Shaping a nanobody against an mRNA-decapping enzyme domain

A tryptophan on one of the target's strands is the landmark of this site, touched by all three binding loops of the starting nanobody. The target is an mRNA-decapping enzyme C-terminal domain-containing protein from Ecdysozoa, possibly just one domain of it. All structures and binding outcomes here come from computation, and none has been measured.

Target sequence: MADKSKTRMNLAAIKKVDPYAKDIVDTSSHVAFYIFNSEQNEWEKTDVEGAFFIYSRNAQPFHSIFINNRLNTTSFVEPITNHLELQAQAPFLLYRNERSRIRGFWFYNSLECERIILLCSLLTH

Starting nanobody: QVQLVESGGGLVQAGGSLRLSCAASGFTGRINFMAWYRQAPGKEREWVAAIFLSIGDIKYADSVKGRFTISRDNAKNTVYLQMNSLKPEDTAVYYCYVWNGDNYWGQGTQVTVSA

Here is the predicted structure of the unmutated complex.
């Protein structure tokens, strides 16, 4: 009952930024988001940190990543498409998106990260 | 040719200390992320500690926080893992990992902590 209520609240939050959101597929309690600056060959830590969600959508792409940012009001959404290239080593999920940008999620729970890497691999094939 | 060489492993009694080193060579350009992983017999490889070299951000697995310290020597392209208050459950092969556009692993160094 409490889990279902929290799921409904989380899905409602996702729908505010993505009206096509349908269901939450998997979660991780705490991640920090990093961007790789290819020109400077440097990782940069962002102001995006919080709960991580993979959710399904009623339209393409059929799955996306959402971060419910606890640090400020800026949320983060990353489409999961077949152009997304994973280079993940738990607890760091590294990837290159369709715009050739390299990014990463640092998962504070390594077991959750391992599960999510497997799911992302299945969804990007 | 890219090479990661771990050293500093060995046999130590519980409560003791060891210092592991990972020397990286042959990379073109700056190394931007290094980590230590370990694998005990019959178990999956698990993460231990990591450092984002350019920004200096450091992370530790909960099981080693307060006991292990990752540090670096930028002049030698070397990362260290100081392991204090060692426990038998720390027994494993410790691997150095680098990401620099691709994944790179060292050969591993054995750490054995006796009761």
């Amino acid at each position: 009952m409490a889990d279902k209520s929290k799921t409904r609240m989380n899905l409602a939050a996702i729908k505010k930024v993505d009206p096509y959101a349908k269901d939450i597929v998997d979660t991780s309690s705490h991640v920090a988001f990093y961007i790789f600056n290819s020109e400077q060959n440097e990782w940069e830590k962002t102001d995006v940190e919080g709960a991580f969600f993979i959710y399904s959508r009623n339209a393409q792409p059929f799955h996306s990543i959402f971060i419910n940012n606890r640090l400020n009001t800026t949320s983060f959404v990353e489409p999961i498409t077949n152009h997304l290239e994973l280079q993940a080593q738990a607890p760091f999920l590294l990837y290159r998106n369709e715009r050739s940008r390299i990014r990463g999620f640092w998962f504070y729970n390594s077991l959750e990260c391992e599960r999510i890497i497997l799911l992302c691999s299945l969804l990007t094939h | 040719q890219v090479q990661l060489v771990e050293s500093g492993g060995g046999l130590v009694q519980a409560g003791g200390s060891l210092r592991l080193s990972c020397a990286a060579s042959g990379f073109t350009g700056r190394i931007n992320f290094m980590a230590w992983y370990r694998q005990a017999p019959g178990k999956e490889r698990e993460w231990v500690a990591a450092i984002f070299l350019s920004i200096g951000d450091i992370k530790y697995a909960d099981s080693v926080k307060g006991r292990f310290t990752i540090s670096r020597d930028n002049a030698k392209n070397t990362v260290y893992l100081q392991m204090n208050s060692l426990k038998p459950e720390d027994t494993a092969v410790y691997y150095c990992y680098v990401w620099n556009g691709d994944n790179y692993w060292g050969q591993g160094t054995q750490v054995t902590v006796s009761a």

Residues are numbered sequentially along each chain, without an antibody numbering scheme. The landmark is target W43, part of an aromatic surface that includes Y34, F36, F92 and W106. Binder F33 in CDR1, F52 in CDR2 and W99 in CDR3 rest on this surface, while the framework reaches the target loop running from Q89 to P91. Each trial alters the best design so far and is compared with it.

The first trial makes the swap S54N in CDR2, and predicted affinity rises. Serine only lies against target E42. Asparagine keeps that contact and adds a hydrogen bond to the backbone of target W43, probably because its longer amide side chain can reach a partner that serine cannot. N54 is carried forward.

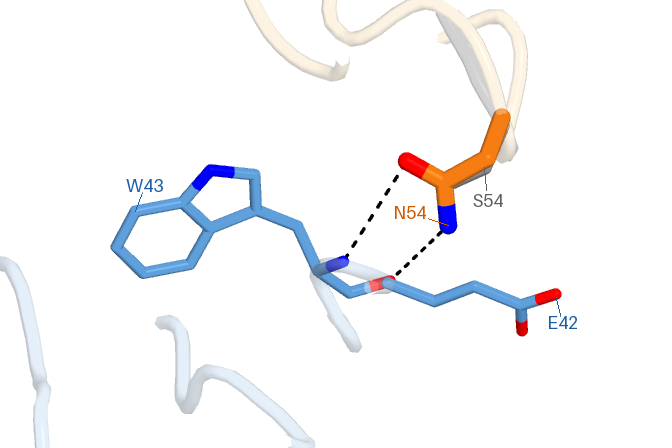
The S54N swap beside target E42 and W43, with the old side chain in gray, the new one in orange and target residues in blue. Throughout, dashed lines are the polar contacts of just the one model drawn; the text goes by what most predictions agree on, which may be fewer bonds.

D57S, also in CDR2, scores far below the best design so far. The aspartate accepts a hydrogen bond from target Y34 and forms a salt bridge with target K45. Serine is shorter and uncharged, so it may serve neither partner, but the variant cannot be placed reliably enough to tell. D57 stays.

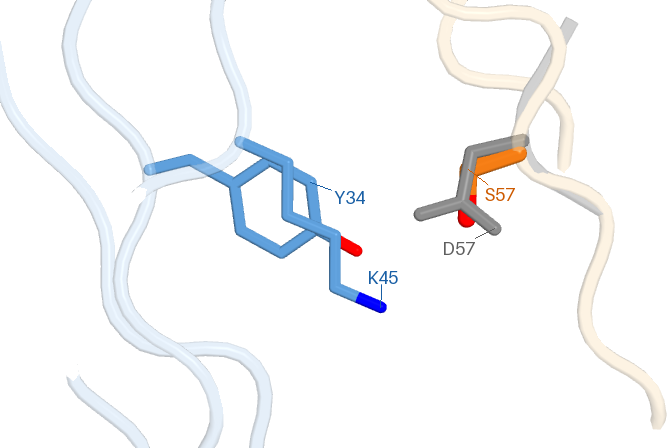
D57S laid onto the earlier design's pose, with target Y34 and K45.

Pairing D57V with N100G in CDR3 makes predicted affinity fall sharply. Valine has no polar group to offer target Y34 or K45, and glycine removes a side chain that only grazes target N41. The binding pose is again uncertain. Losing the aspartate is a plausible cause, though the two swaps cannot be separated, and neither is kept.

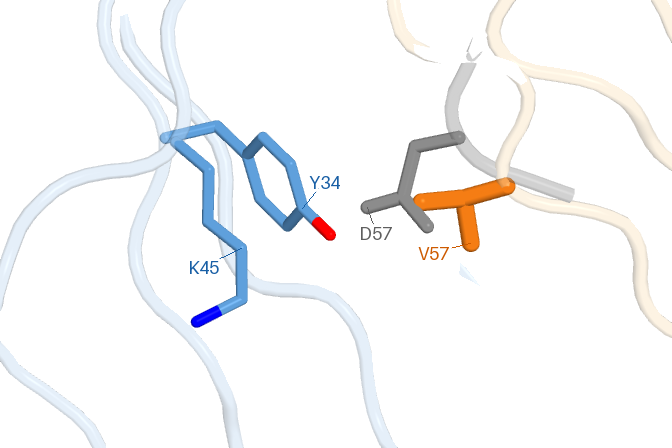
Close-up of D57V with target Y34 and K45.

G29R in CDR1 is computed to be favorable. Glycine has no lasting contact with the target, whereas arginine lies along target N41 and hydrogen bonds both to it and to the backbone of S38. Binder N32 gives up its own bond to N41. A long hydrogen bond donor seems well suited to this polar edge of the site, and R29 joins the design.

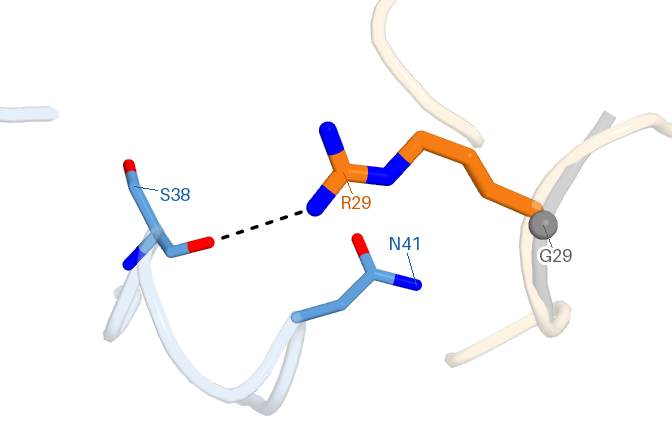
Close-up of G29R with target S38 and N41.

With F33L in CDR1, the nanobody is expected to be a much weaker binder. Phenylalanine touches both target F92 and W106, but leucine reaches only F92. Binder K59 also loses its hydrogen bond to target Y34, and small gains elsewhere do not compensate. A broad, flat ring appears necessary to span the two target aromatics, so F33 remains.

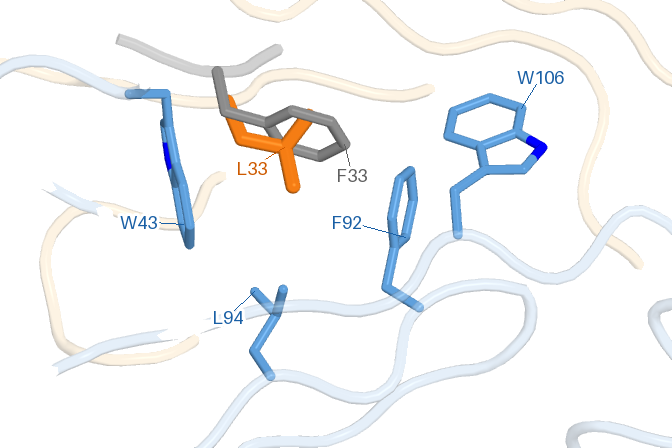
F33L among target W43, F92, L94 and W106.

The swap F52L in CDR2 brings a large decrease in predicted affinity. Leucine touches the same target residues as phenylalanine, namely Y34, W43, F92 and W106, so the list of partners does not explain the result. The fit around it shifts, with binder W47 leaving target W106 and binder K59 losing its bond to Y34. A branched side chain may fill this aromatic hollow less snugly than a ring. F52 is retained.

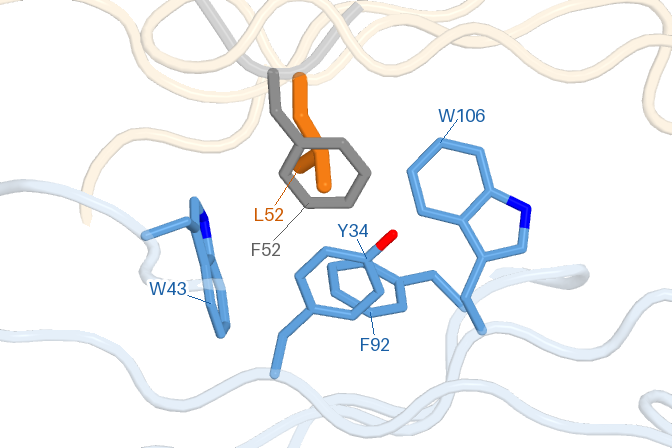
F52L among target Y34, W43, F92 and W106.

The next trial combines N32A in CDR1 with G101L in CDR3, and it scores above the best design so far. N32 sits against target F36 and W43 and hydrogen bonds to W43, while alanine only skims this patch. L101 preserves the backbone hydrogen bond that glycine makes to target Q87 and adds a nonpolar contact with F36. Binder K59 loses its bond to target Y34. Covering F36 with leucine may outweigh these losses, but neither swap is tested alone. Both are carried forward.

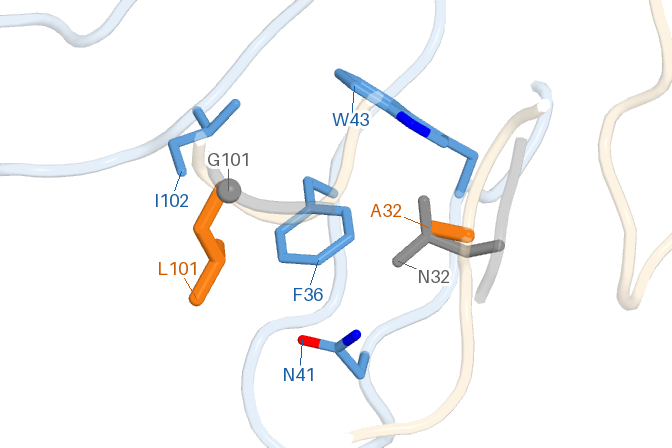
N32A and G101L with target F36, N41, W43 and I102.

N54R leaves predicted affinity about the same. In the current design, the asparagine lies against target E42 and hydrogen bonds to it. Arginine replaces that bond with a salt bridge. A charge pair at the edge of an interface must compete with water, which may explain why the exchange gains nothing. N54 stays.

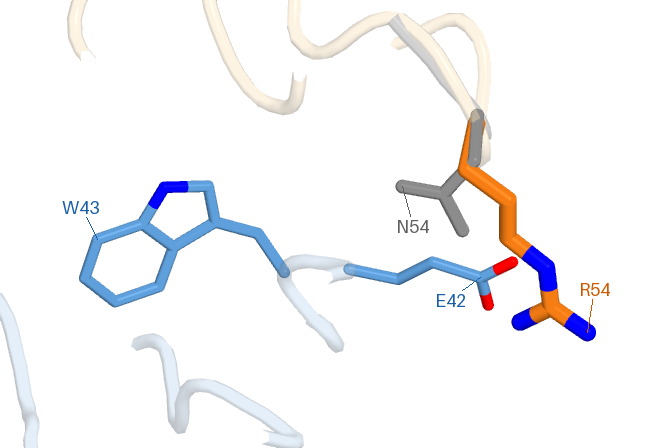
Close-up of N54R with target E42 and W43.

Together, F33M and Y97L are computed to be strongly unfavorable. Methionine, like leucine before it, keeps target F92 but misses W106, and binder A50 and F52 lose touch with W106 too. At the base of CDR3, Y97 rests on target Q89, whereas leucine finds no stable partner. The result fits a preference for a ring at position 33, although either swap could contribute. Both are discarded.

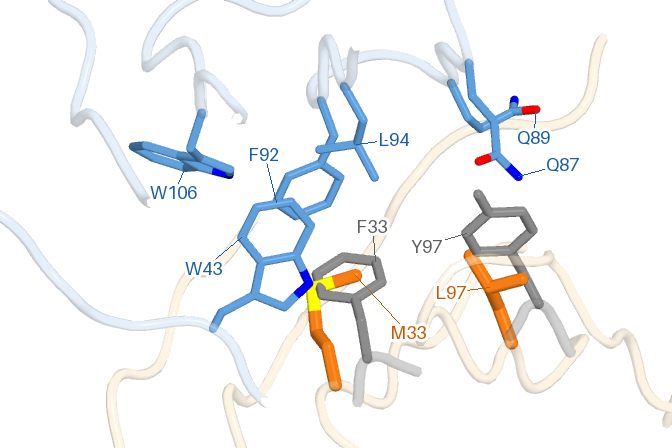
F33M and Y97L with target W43, Q87, Q89, F92, L94 and W106.

For N103A in CDR3, the score is roughly unchanged. The asparagine only brushes target Q87 and Q89, and alanine makes no consistent contact. This side chain apparently contributes little to the interface, and the design keeps N103.

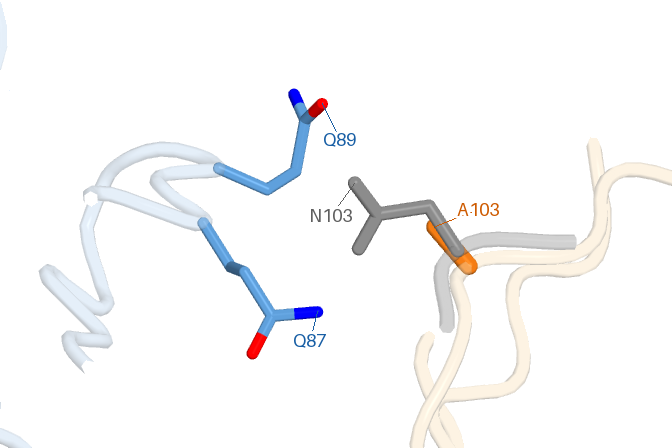
Close-up of N103A with target Q87 and Q89.

D102N, one position earlier, is computed to be about neutral. Although D102 hydrogen bonds to target Q87 in the starting design, it now makes only glancing contact, as does asparagine. The negative charge seems to matter little here. The swap is not adopted.

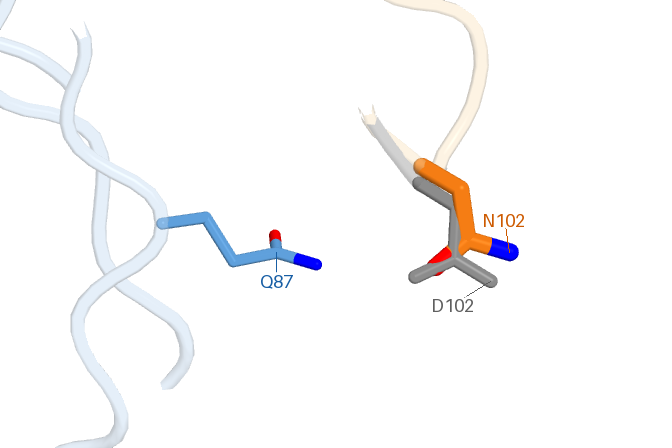
Close-up of D102N with target Q87.

Predicted affinity falls steeply with A32F. Phenylalanine presses on target F36, N41 and W43, which alanine scarcely reaches. However, binder R29 loses its bond to the backbone of target S38 and its packing on N41, and the backbone of binder R30 no longer bonds to N41. The bulky ring probably pushes CDR1 away from the polar edge, so added contact at one position costs its neighbors their hold. A32 is kept.

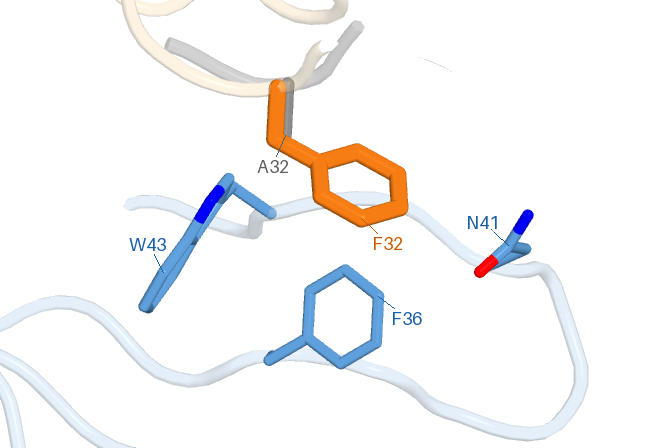
A32F beside target F36, N41 and W43.

A trial with both N100K and D102E in CDR3 scores well below the best design so far, by a wide margin. N100 now hydrogen bonds to target N41, and lysine does likewise. Glutamate, like aspartate, hardly meets target Q87. The visible loss is next door, where binder L101 comes off target F36. Longer charged side chains may disturb the loop, but the contacts explain the drop only in part and single out neither swap. Neither is retained.

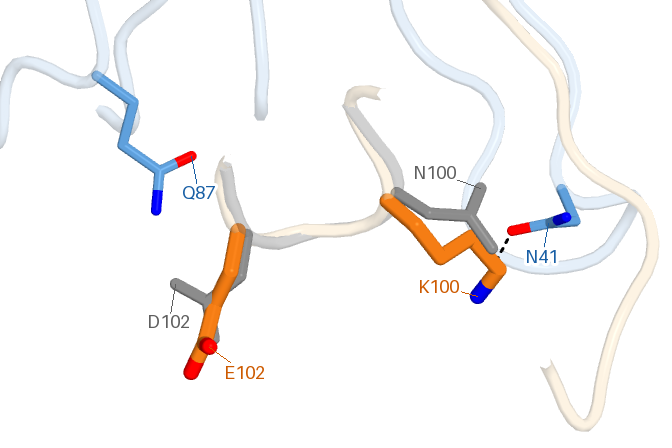
N100K and D102E with target N41 and Q87.

K59L in CDR2 is expected to give a weaker binder. Lysine lies across target W106 and hydrogen bonds to Y108, although it sits near the like charge of target K45. Leucine removes that repulsion and touches F92 and W106, but it cannot bond to Y108. Binder F33 and A50 also slip off W106, and F52 off F92. Lysine's slender stem and polar tip seem worth the awkward charge, and K59 stays.

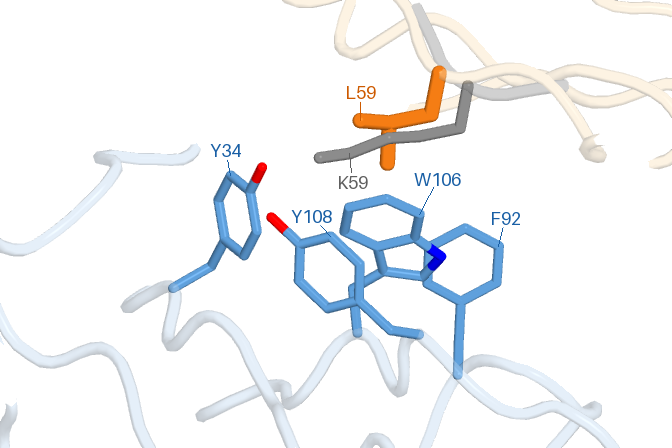
K59L among target Y34, F92, W106 and Y108.

With D57I, predicted affinity decreases. At this stage the aspartate hydrogen bonds to target Y34 without the earlier salt bridge. Isoleucine trades that bond for a nonpolar contact with target K45, and binder N54 loses its bond to target E42. Serine and valine also fare poorly here, which suggests that the position needs an acceptor able to reach Y34. D57 remains.

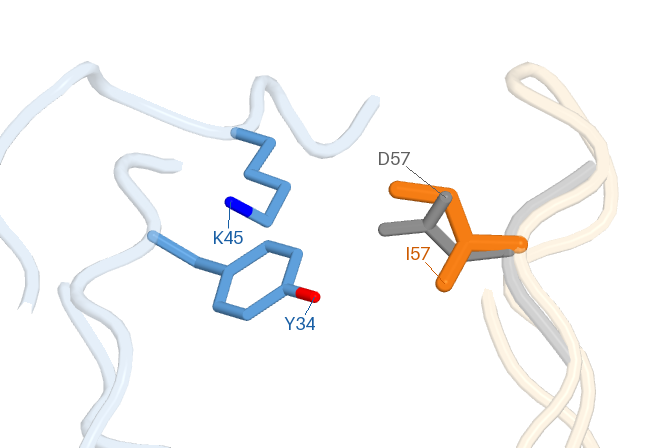
Close-up of D57I with target Y34 and K45.

The swap F33T is computed to be unfavorable. Threonine hydrogen bonds to target W43 but gives up the ring's contacts with both F92 and W106, and binder Y37 loses its bond to the backbone of target Q89. The new bond may be why the setback is milder than with leucine, but no replacement tried matches phenylalanine, which is kept.

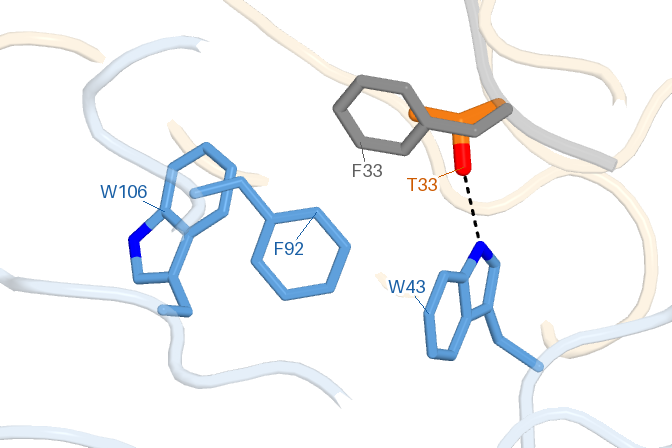
F33T beside target W43, F92 and W106.

D102S makes no appreciable difference to predicted affinity. Serine, like aspartate, sits at the fringe of target Q87. As with asparagine, removing the charge seems harmless, and with nothing gained the design keeps D102.

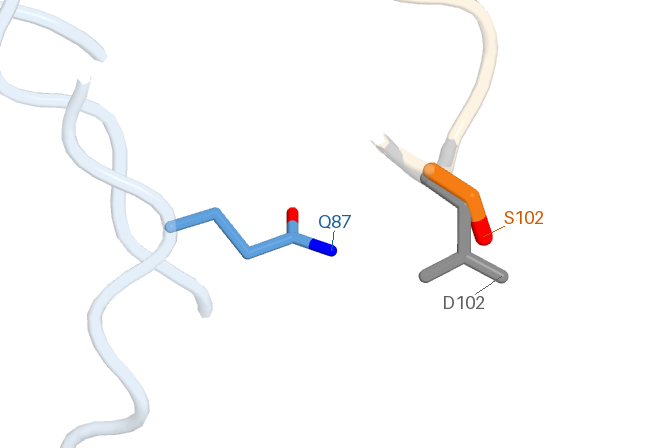
Close-up of D102S with target Q87.

The best design overall carries G29R, N32A, S54N and G101L. It scores far above the starting nanobody, and its interface is predicted with confidence.

Final nanobody: QVQLVESGGGLVQAGGSLRLSCAASGFTRRIAFMAWYRQAPGKEREWVAAIFLNIGDIKYADSVKGRFTISRDNAKNTVYLQMNSLKPEDTAVYYCYVWNLDNYWGQGTQVTVSA

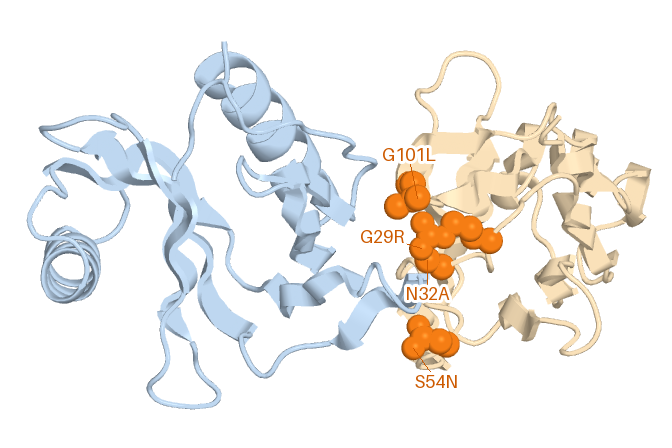
The whole final complex, with the target in pale blue, the binder in pale orange and the side chains that differ from the start as orange spheres.

Against this target, the predictions favor an aromatic center with polar contacts around it. Phenylalanine is preferred at binder position 33, spanning target F92 and W106, and at 52, among target Y34, W43, F92 and W106. Binder W99 covers target F36, W43, L94 and I102, while framework Y37, W47 and W105 hold the Q89 to P91 loop, though these residues are never varied.

Around the center, the modelled preferences are arginine at binder position 29 for target S38 and N41, asparagine or arginine at 54 for target E42, aspartate at 57 for target Y34, and lysine at 59 for target W106 and Y108. A small residue at binder position 32 is favored as a pair with leucine at 101, which covers target F36. Binder position 102 tolerates asparagine or serine and 103 tolerates alanine, without predicted gain. The changes to avoid, by these predictions, are removing the rings at 33 and 52, placing a bulky ring at 32, replacing the charged residues at 57 and 59 with nonpolar ones, shortening 57 to serine, and putting long charged side chains at 100 and 102 together.